The target is a nuclear transport factor 2 family protein from Flavobacterium.

Target sequence: MKIIIKFRFPMSNTIPRTHQDVILQAEIELLKALTNNDKELLEKVIHEDIVYTNENGETFIGRNKLQINDMKVMNITFLEILEREINIFNNVAIVNTLEKRDGTFLGIAFKANYRVTRTWKFYGKRWLLIAASTVLI

Starting nanobody, numbered sequentially along the chain: QVKLQESGGGLVQPGGSLRLSCASSVPTFTLYFMGWYRQAPGKQRELVAGIRRSGLLYYADSVKGRFTISRDDAKNTVFLQMNSLTTEDTAVYYCNALKREGGRLESYWGQGTQVTVSS

Structure prediction before any mutation:
């Protein structure tokens, strides 16, 4: 679908709570897999053709590109969600978060805050992450 | 492909300051990361300060509050301002850049510049 919406739907209680709970659980699984570097769990929650834009503005297509490029030099060891909004559009969910990430980069500890948008799509049995973008705050 | 040229090293007394420069042969906004490593005699090379393309800064604990890294993309140059120097800062300082080449991060190094802190 190529329809561009100039503004979002209101963040109201029109979204069923059980759908929000399912997306929240998917988010928890994703974040656990990322902080634990759990390759098997990542393959269960991330679509193989994911589109990802990192904090440097580089865009990658494909789950295998995510695991190879950044993990050799950076390791996220802790992630805390400071804000989360979930917007569900039938079988698509858009999650926006403010995240505090701790980790190491080239052996140096760092802490940073990120605004992250993640897009999930339901594939009949489970939700898969199909897009993500990250902005340093 | 990426050539890095350091300058600004030298001899300085304890408590003094130096500013290192590293000129890049390619636009600095295309580099994933630029940083300064140092190697003292008999020690391993260590990262002391770095800057990601996003602007995220990294400092080793031993230099926090004394060293400042900055990047001037108009000049394709990264700087390291070193204040309150001690003899423990004596080392060869190397400029490093990471550039994404075909999906992989490739590392490039300058020749190094000597910093000596001595009475």
């Amino acid at each position: 679908m190529k329809i561009i919406i100039k503004f979002r739907f209101p963040m109201s209680n029109t979204i069923p709570r059980t759908h929000q709970d399912v997306i929240l659980q998917a988010e928890i699984e994703l974040l656990k897999a990322l902080t634990n570097n759990d390759k098997e769990l990542l393959e269960k929650v991330i679509h193989e053709d994911i589109v990802y834009t990192n904090e440097n503005g580089e865009t990658f297509i494909g789950r295998n590109k995510l695991q190879i490029n950044d993990m050799k030099v950076m390791n996220i060891t802790f992630l805390e969600i400071l804000e989360r909004e979930i917007n569900i559009f039938n079988n698509v969910a858009i999650v926006n978060t403010l995240e505090k990430r701790d980790g190491t980069f080239l052996g140096i500890a760092f802490k940073a805050n990120y605004r992250v948008t993640r897009t999930w799509k339901f594939y009949g049995k489970r939700w898969l992450l199909i897009a993500a973008s990250t902005v340093l705050i | 492909q990426v050539k890095l040229q350091e300058s600004g090293g030298g001899l300085v007394q304890p408590g003094g300051s130096l500013r290192l420069s590293c000129a890049s042969s390619v636009p600095t906004f295309t580099l994933y990361f630029m940083g300064w490593y140092r190697q003292a005699p008999g020690k391993q090379r260590e990262l002391v300060a770095g800057i990601r393309r996003s602007g995220l800064l990294y400092y080793a604990d031993s230099v926090k509050g004394r060293f400042t890294i900055s990047r001037d993309d108009a000049k394709n140059t990264v700087f390291l301002q070193m204040n309150s120097l001690t003899t423990e800062d004596t080392a060869v300082y190397y400029c490093n850049a990471l550039k994404r080449e075909g999906g992989r991060l490739e590392s490039y190094w300058g020749q190094g510049t000597q910093v000596t802190v001595s009475s």

All structures and binding outcomes here are computed predictions, not measurements.

The first variant combines L56→I in CDR2 with R100→H in CDR3. In the starting design, L56 packs against target F110, A112 and L136, while R100 lies against target E58 and F60 and forms salt bridges with E58 and D70. The pair is predicted to be strongly deleterious, so the start remains the incumbent, the best design so far. I56 keeps only L136, and H100 hydrogen-bonds to E58 but makes no salt bridge. Lost packing or lost charge pairing could each be responsible.

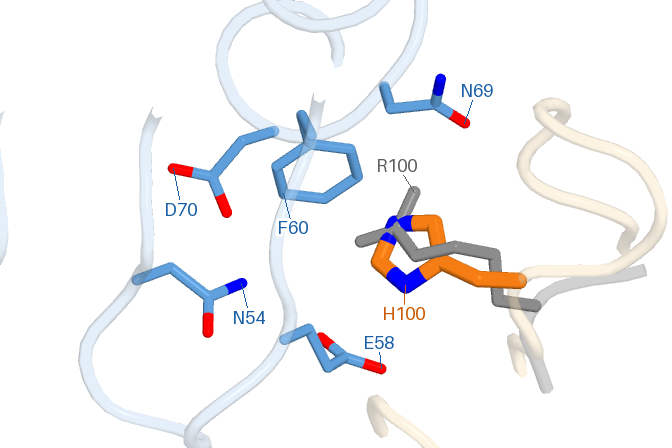
R100→H beside target E58, F60, N69 and D70, with the old side chain gray, the new one orange and target residues blue. These views use one predicted model apiece and draw its polar contacts as dashes; the description keeps to bonds found in a majority of the models.

Next come Y58→R in CDR2 and R104→K in CDR3. Y58 rests on target F105, I108 and F110, whereas R104 only grazes target N69. The predicted effect is strongly deleterious, and the model cannot place the binder reliably. Putting a charge on a hydrophobic patch is a plausible cause, though the replacement at 104 may contribute.

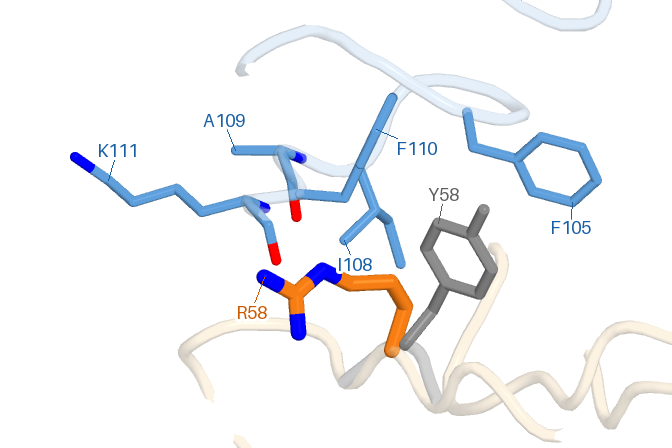
Y58→R with target F105, I108 and F110.

Y32→K in CDR1 is paired with L105→I in CDR3. The tyrosine packs against target F105, and the leucine against V73 in a target helix. This variant is also predicted to be strongly deleterious. It yields no trustworthy pose, so there are no contacts to show which replacement matters.

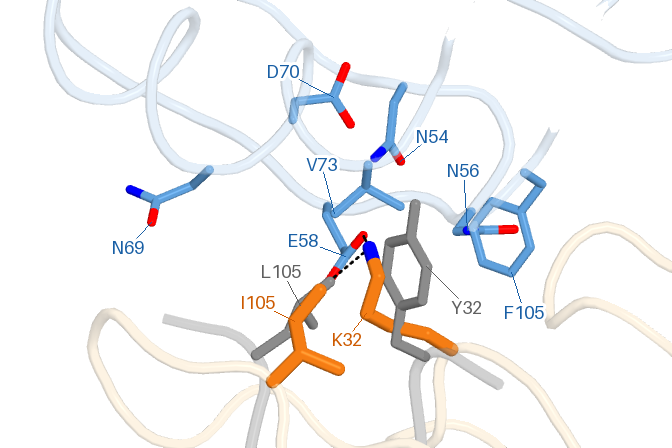
Y32→K and L105→I near target D70, V73 and F105.

R52→H alters a CDR2 arginine that touches target F105 and forms a salt bridge with E55 in a target loop. On its own, it is predicted to be deleterious. H52 still touches both and adds a hydrogen bond to target N56, but the salt bridge disappears, as does the hydrogen bond from binder S54 to E55. A short, mostly uncharged histidine seems a poor partner for this glutamate.

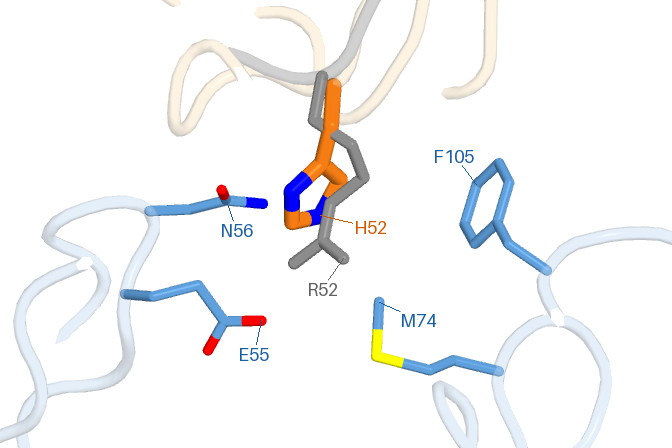
R52→H with target E55, N56 and F105.

In F33→L with Y59→M, the CDR1 phenylalanine covers target F105 and L106, while the CDR2 tyrosine merely brushes target I108. The prediction is deleterious. L33 reaches only F105, and M59 has no stable contact. Binder framework residue L47 also loses L106, and binder Y58 loses F105, suggesting that the larger ring helps hold this hydrophobic cluster together.

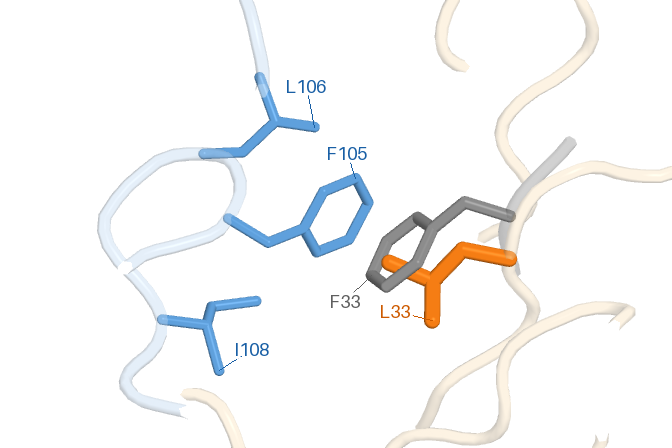
F33→L with target F105, L106 and I108.

Another variant joins Y59→W, at that marginal contact with target I108, to R100→N, at the arginine paired with target E58 and D70. Together they are predicted to be strongly deleterious. W59 remains marginal, while N100 touches target E58 and F60 without any salt bridge. The missing positive charge is the likelier explanation.

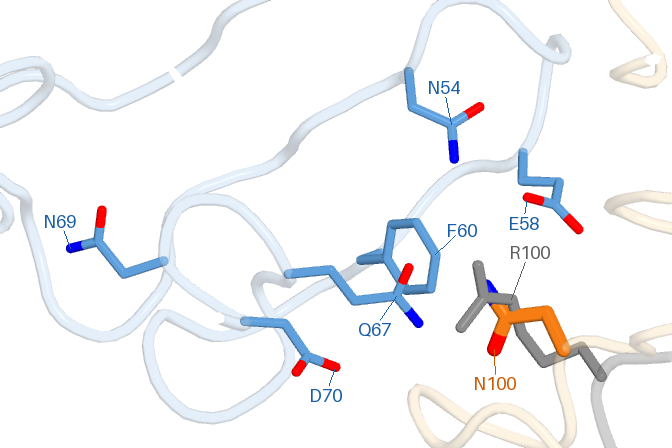
R100→N with target E58, F60 and D70.

G103→N and L105→D both fall in CDR3, where the glycine has no stable target contact and the leucine packs on target V73. A strongly deleterious effect is predicted. Both new residues only skim the target near N69, the V73 contact is gone, and binder Y32, L47 and L56 each lose some packing. Aspartate is ill suited to a valine surface, and replacing glycine may also restrict the loop.

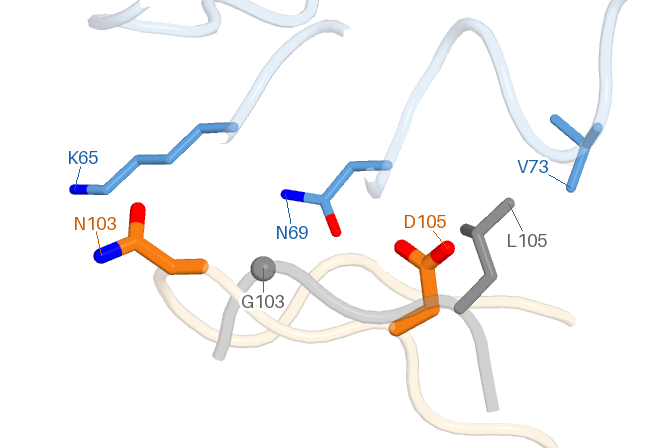
G103→N and L105→D with target K65, N69 and V73.

R53→Q in CDR2 comes with R104→E in CDR3. R53 lies against target N56, and R104 hardly reaches target N69. This combination is predicted to be beneficial and becomes the incumbent, so both replacements carry forward. Q53 keeps the N56 contact, E104 forms a salt bridge with target K72, and binder Y32 gains a hydrogen bond to target D70. Reversing the charge near a lysine may help, but neither replacement is tested alone.

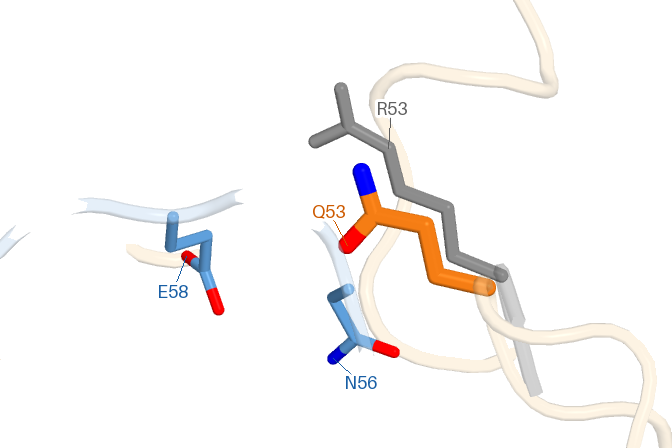
R53→Q with target N56 and E58.

On this new background, R52→L replaces the arginine that pairs with target E55 and touches target F105. The change is predicted to be deleterious. Leucine packs against target E55, N56 and F105 but cannot form a salt bridge. As with histidine, packing apparently fails to make up for the charge.

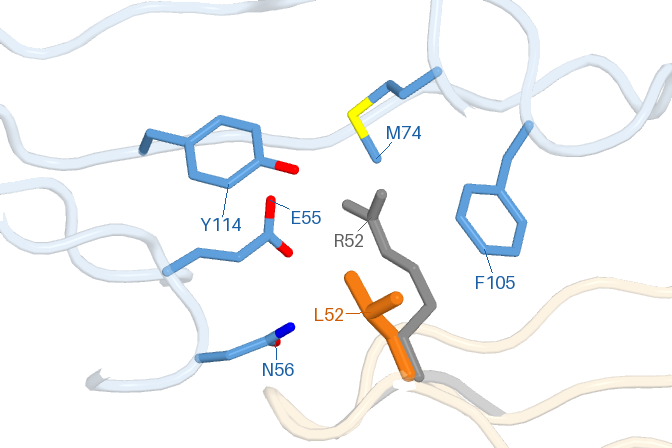
R52→L with target E55, N56 and F105.

L56→I returns, now with R100→K. The leucine spans target F110, A112 and L136, and the arginine contacts target E58, F60 and D70. The variant is predicted to be strongly deleterious. K100 preserves the salt bridges to E58 and D70 but no longer packs against E58 and F60, and I56 again holds only L136. Keeping the charge does not rescue this pair, which suggests that side-chain shape matters at one or both sites.

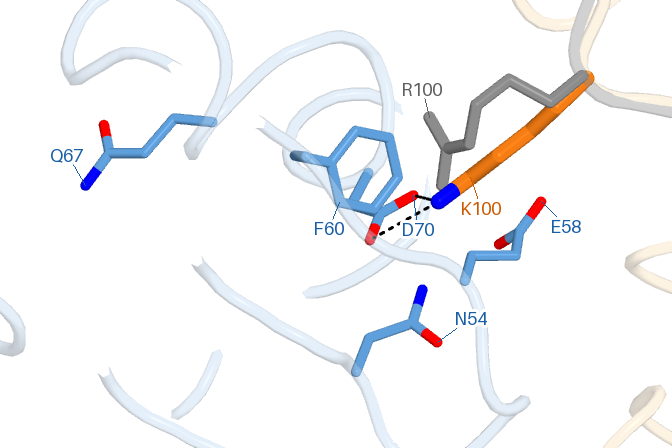
R100→K with target E58, F60 and D70.

Y59→E and L98→T change two peripheral residues: Y59 grazes target I108, and L98 in CDR3 grazes target V73 and L106. The predicted result is strongly deleterious, with no dependable pose. Such faint contacts do not explain so large an effect.

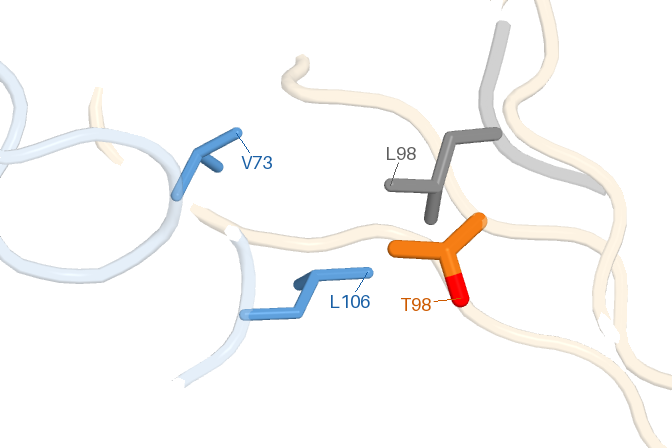
L98→T with target V73 and L106.

L56→M changes only the leucine lying on the target strand residues F110, A112 and L136. It is predicted to be neutral, and the incumbent keeps its leucine. Methionine reaches the same residues, so a flexible hydrophobic chain appears to serve about as well.

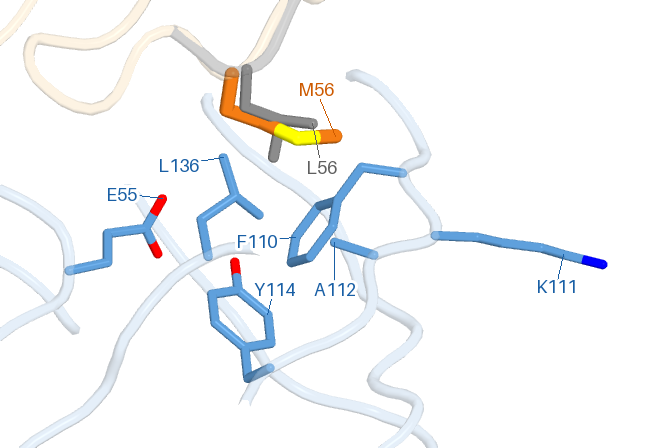
L56→M with target F110, A112 and L136.

Y58→L replaces the aromatic ring resting on target F105, I108 and F110. Predicted to be beneficial, it joins Q53 and E104 in the new incumbent. L58 packs against F105 and I108 but drops F110, so added contacts do not explain the gain. A compact nonpolar side chain may simply fit this patch more comfortably.

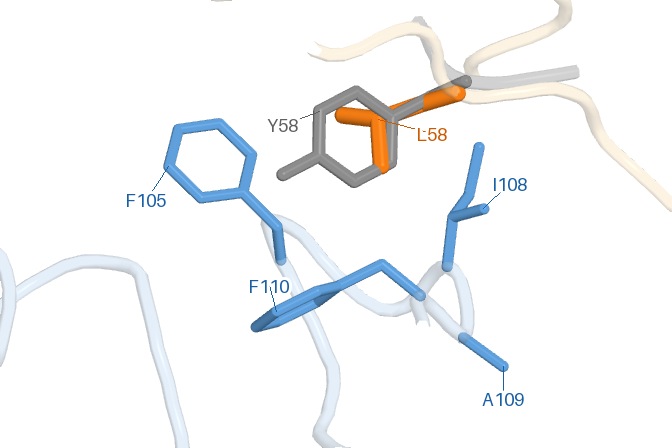
Y58→L with target F105, I108 and F110.

With L56→R, a charge replaces the leucine that covers target F110, A112 and L136. The model predicts a deleterious effect. R56 keeps A112 and L136 and hydrogen-bonds to the backbone of target K111, but loses F110. Nearby, binder S54 loses its hydrogen bonds to target E55 and N56. The new polar contact probably does not repay this disturbance of CDR2.

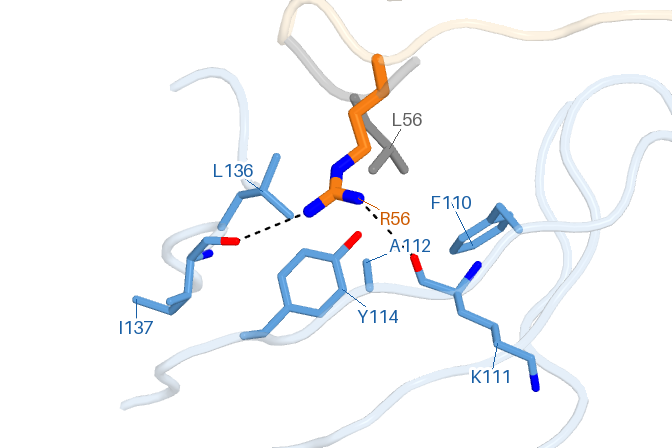
L56→R with target F110, K111, A112 and L136.

L98→P and R100→M are made together in CDR3. In the incumbent, L98 brushes target L106, while R100 packs against target E58 and F60, pairs with E58 and hydrogen-bonds to the target I68 backbone. They are predicted to be strongly deleterious. M100 shifts to target K72 and V73, and the links from binder Y32 to target D70 and from binder E104 to K72 vanish. Losing the arginine may unmoor the loop, and proline may distort it.

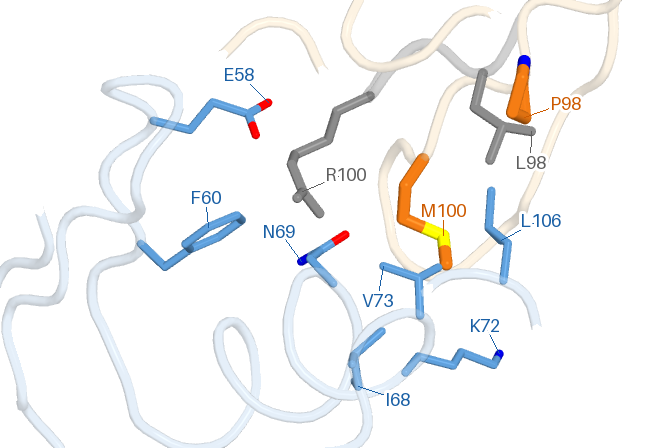
L98→P and R100→M with target E58, F60, K72, V73 and L106.

Y59→F accompanies E104→P. The tyrosine has only its light contact with target I108, and the glutamate pairs with target K72. This pairing is predicted to be deleterious. F59 behaves much like tyrosine, but P104 makes no stable contact, and binder Y32 loses target V73. Either the lost salt bridge or a stiffer CDR3 could account for it.

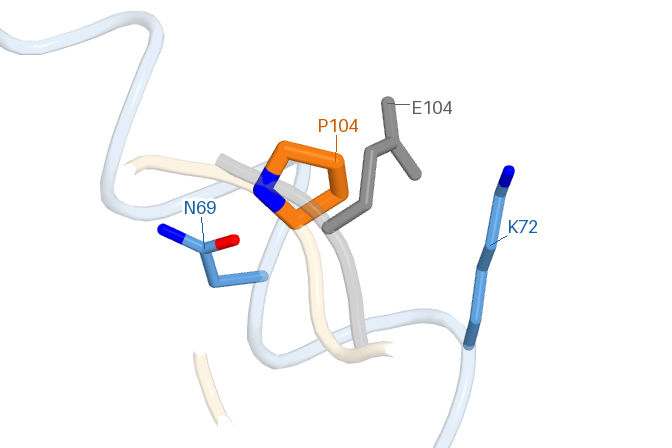
E104→P with target N69 and K72.

F29→S and Y32→S shrink two CDR1 residues. F29 has no stable target contact, while Y32 hydrogen-bonds to target D70 and packs against target V73 and F105. The variant is predicted to be beneficial and becomes the incumbent. S29 stays clear of the target, while S32 hydrogen-bonds to target E58 and makes a backbone hydrogen bond with target N56. Binder Q53 gains a backbone hydrogen bond with N56 too, and binder L58 reaches target F110, although binder E104 loses its salt bridge and binder L56 loses target A112. Smaller side chains may let the loops settle closer to N56, but the serines' separate effects are unknown.

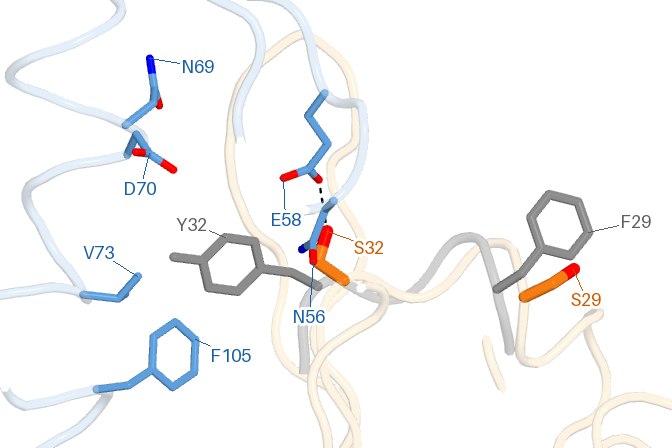
F29→S and Y32→S with target N56, E58, D70, V73 and F105.

The best design overall carries F29→S, Y32→S, R53→Q, Y58→L and R104→E. It has a confidently modelled interface and is predicted to bind far better than the start.

Final sequence: QVKLQESGGGLVQPGGSLRLSCASSVPTSTLSFMGWYRQAPGKQRELVAGIRQSGLLLYADSVKGRFTISRDDAKNTVFLQMNSLTTEDTAVYYCNALKREGGELESYWGQGTQVTVSS

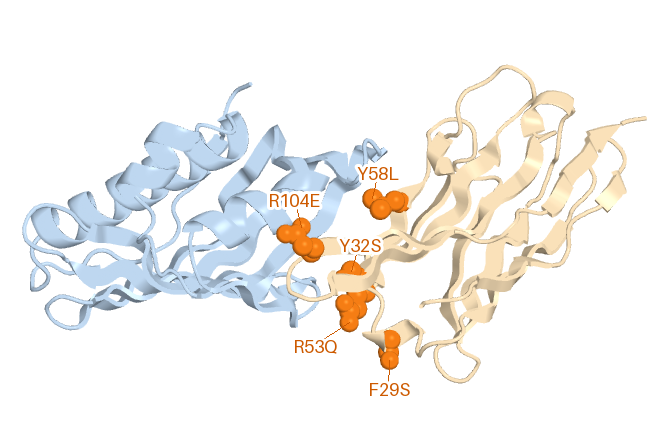
The final complex, with the target pale blue, the binder pale orange and side chains that differ from the start as orange spheres.

The predictions favor nonpolar cover for target F105, L106, I108, F110 and L136, supplied by binder F33, L47, L58 and leucine or methionine at 56. Binder L105 does the same for target V73. On the acidic side, they favor binder R52 against target E55 and binder R100 against target E58 and F60, although R100 is only ever replaced alongside another residue. Around target E55, N56 and E58, they favor neutral hydrogen-bonding residues: binder S32, Q53 and S54. Glutamate at binder 104 is carried along, but its salt bridge does not appear essential.

The predictions disfavor removing either of those arginines or placing charge on the hydrophobic surfaces. Isoleucine at binder 56, leucine at 33 and proline in CDR3 also warrant caution, though each appears only in paired replacements.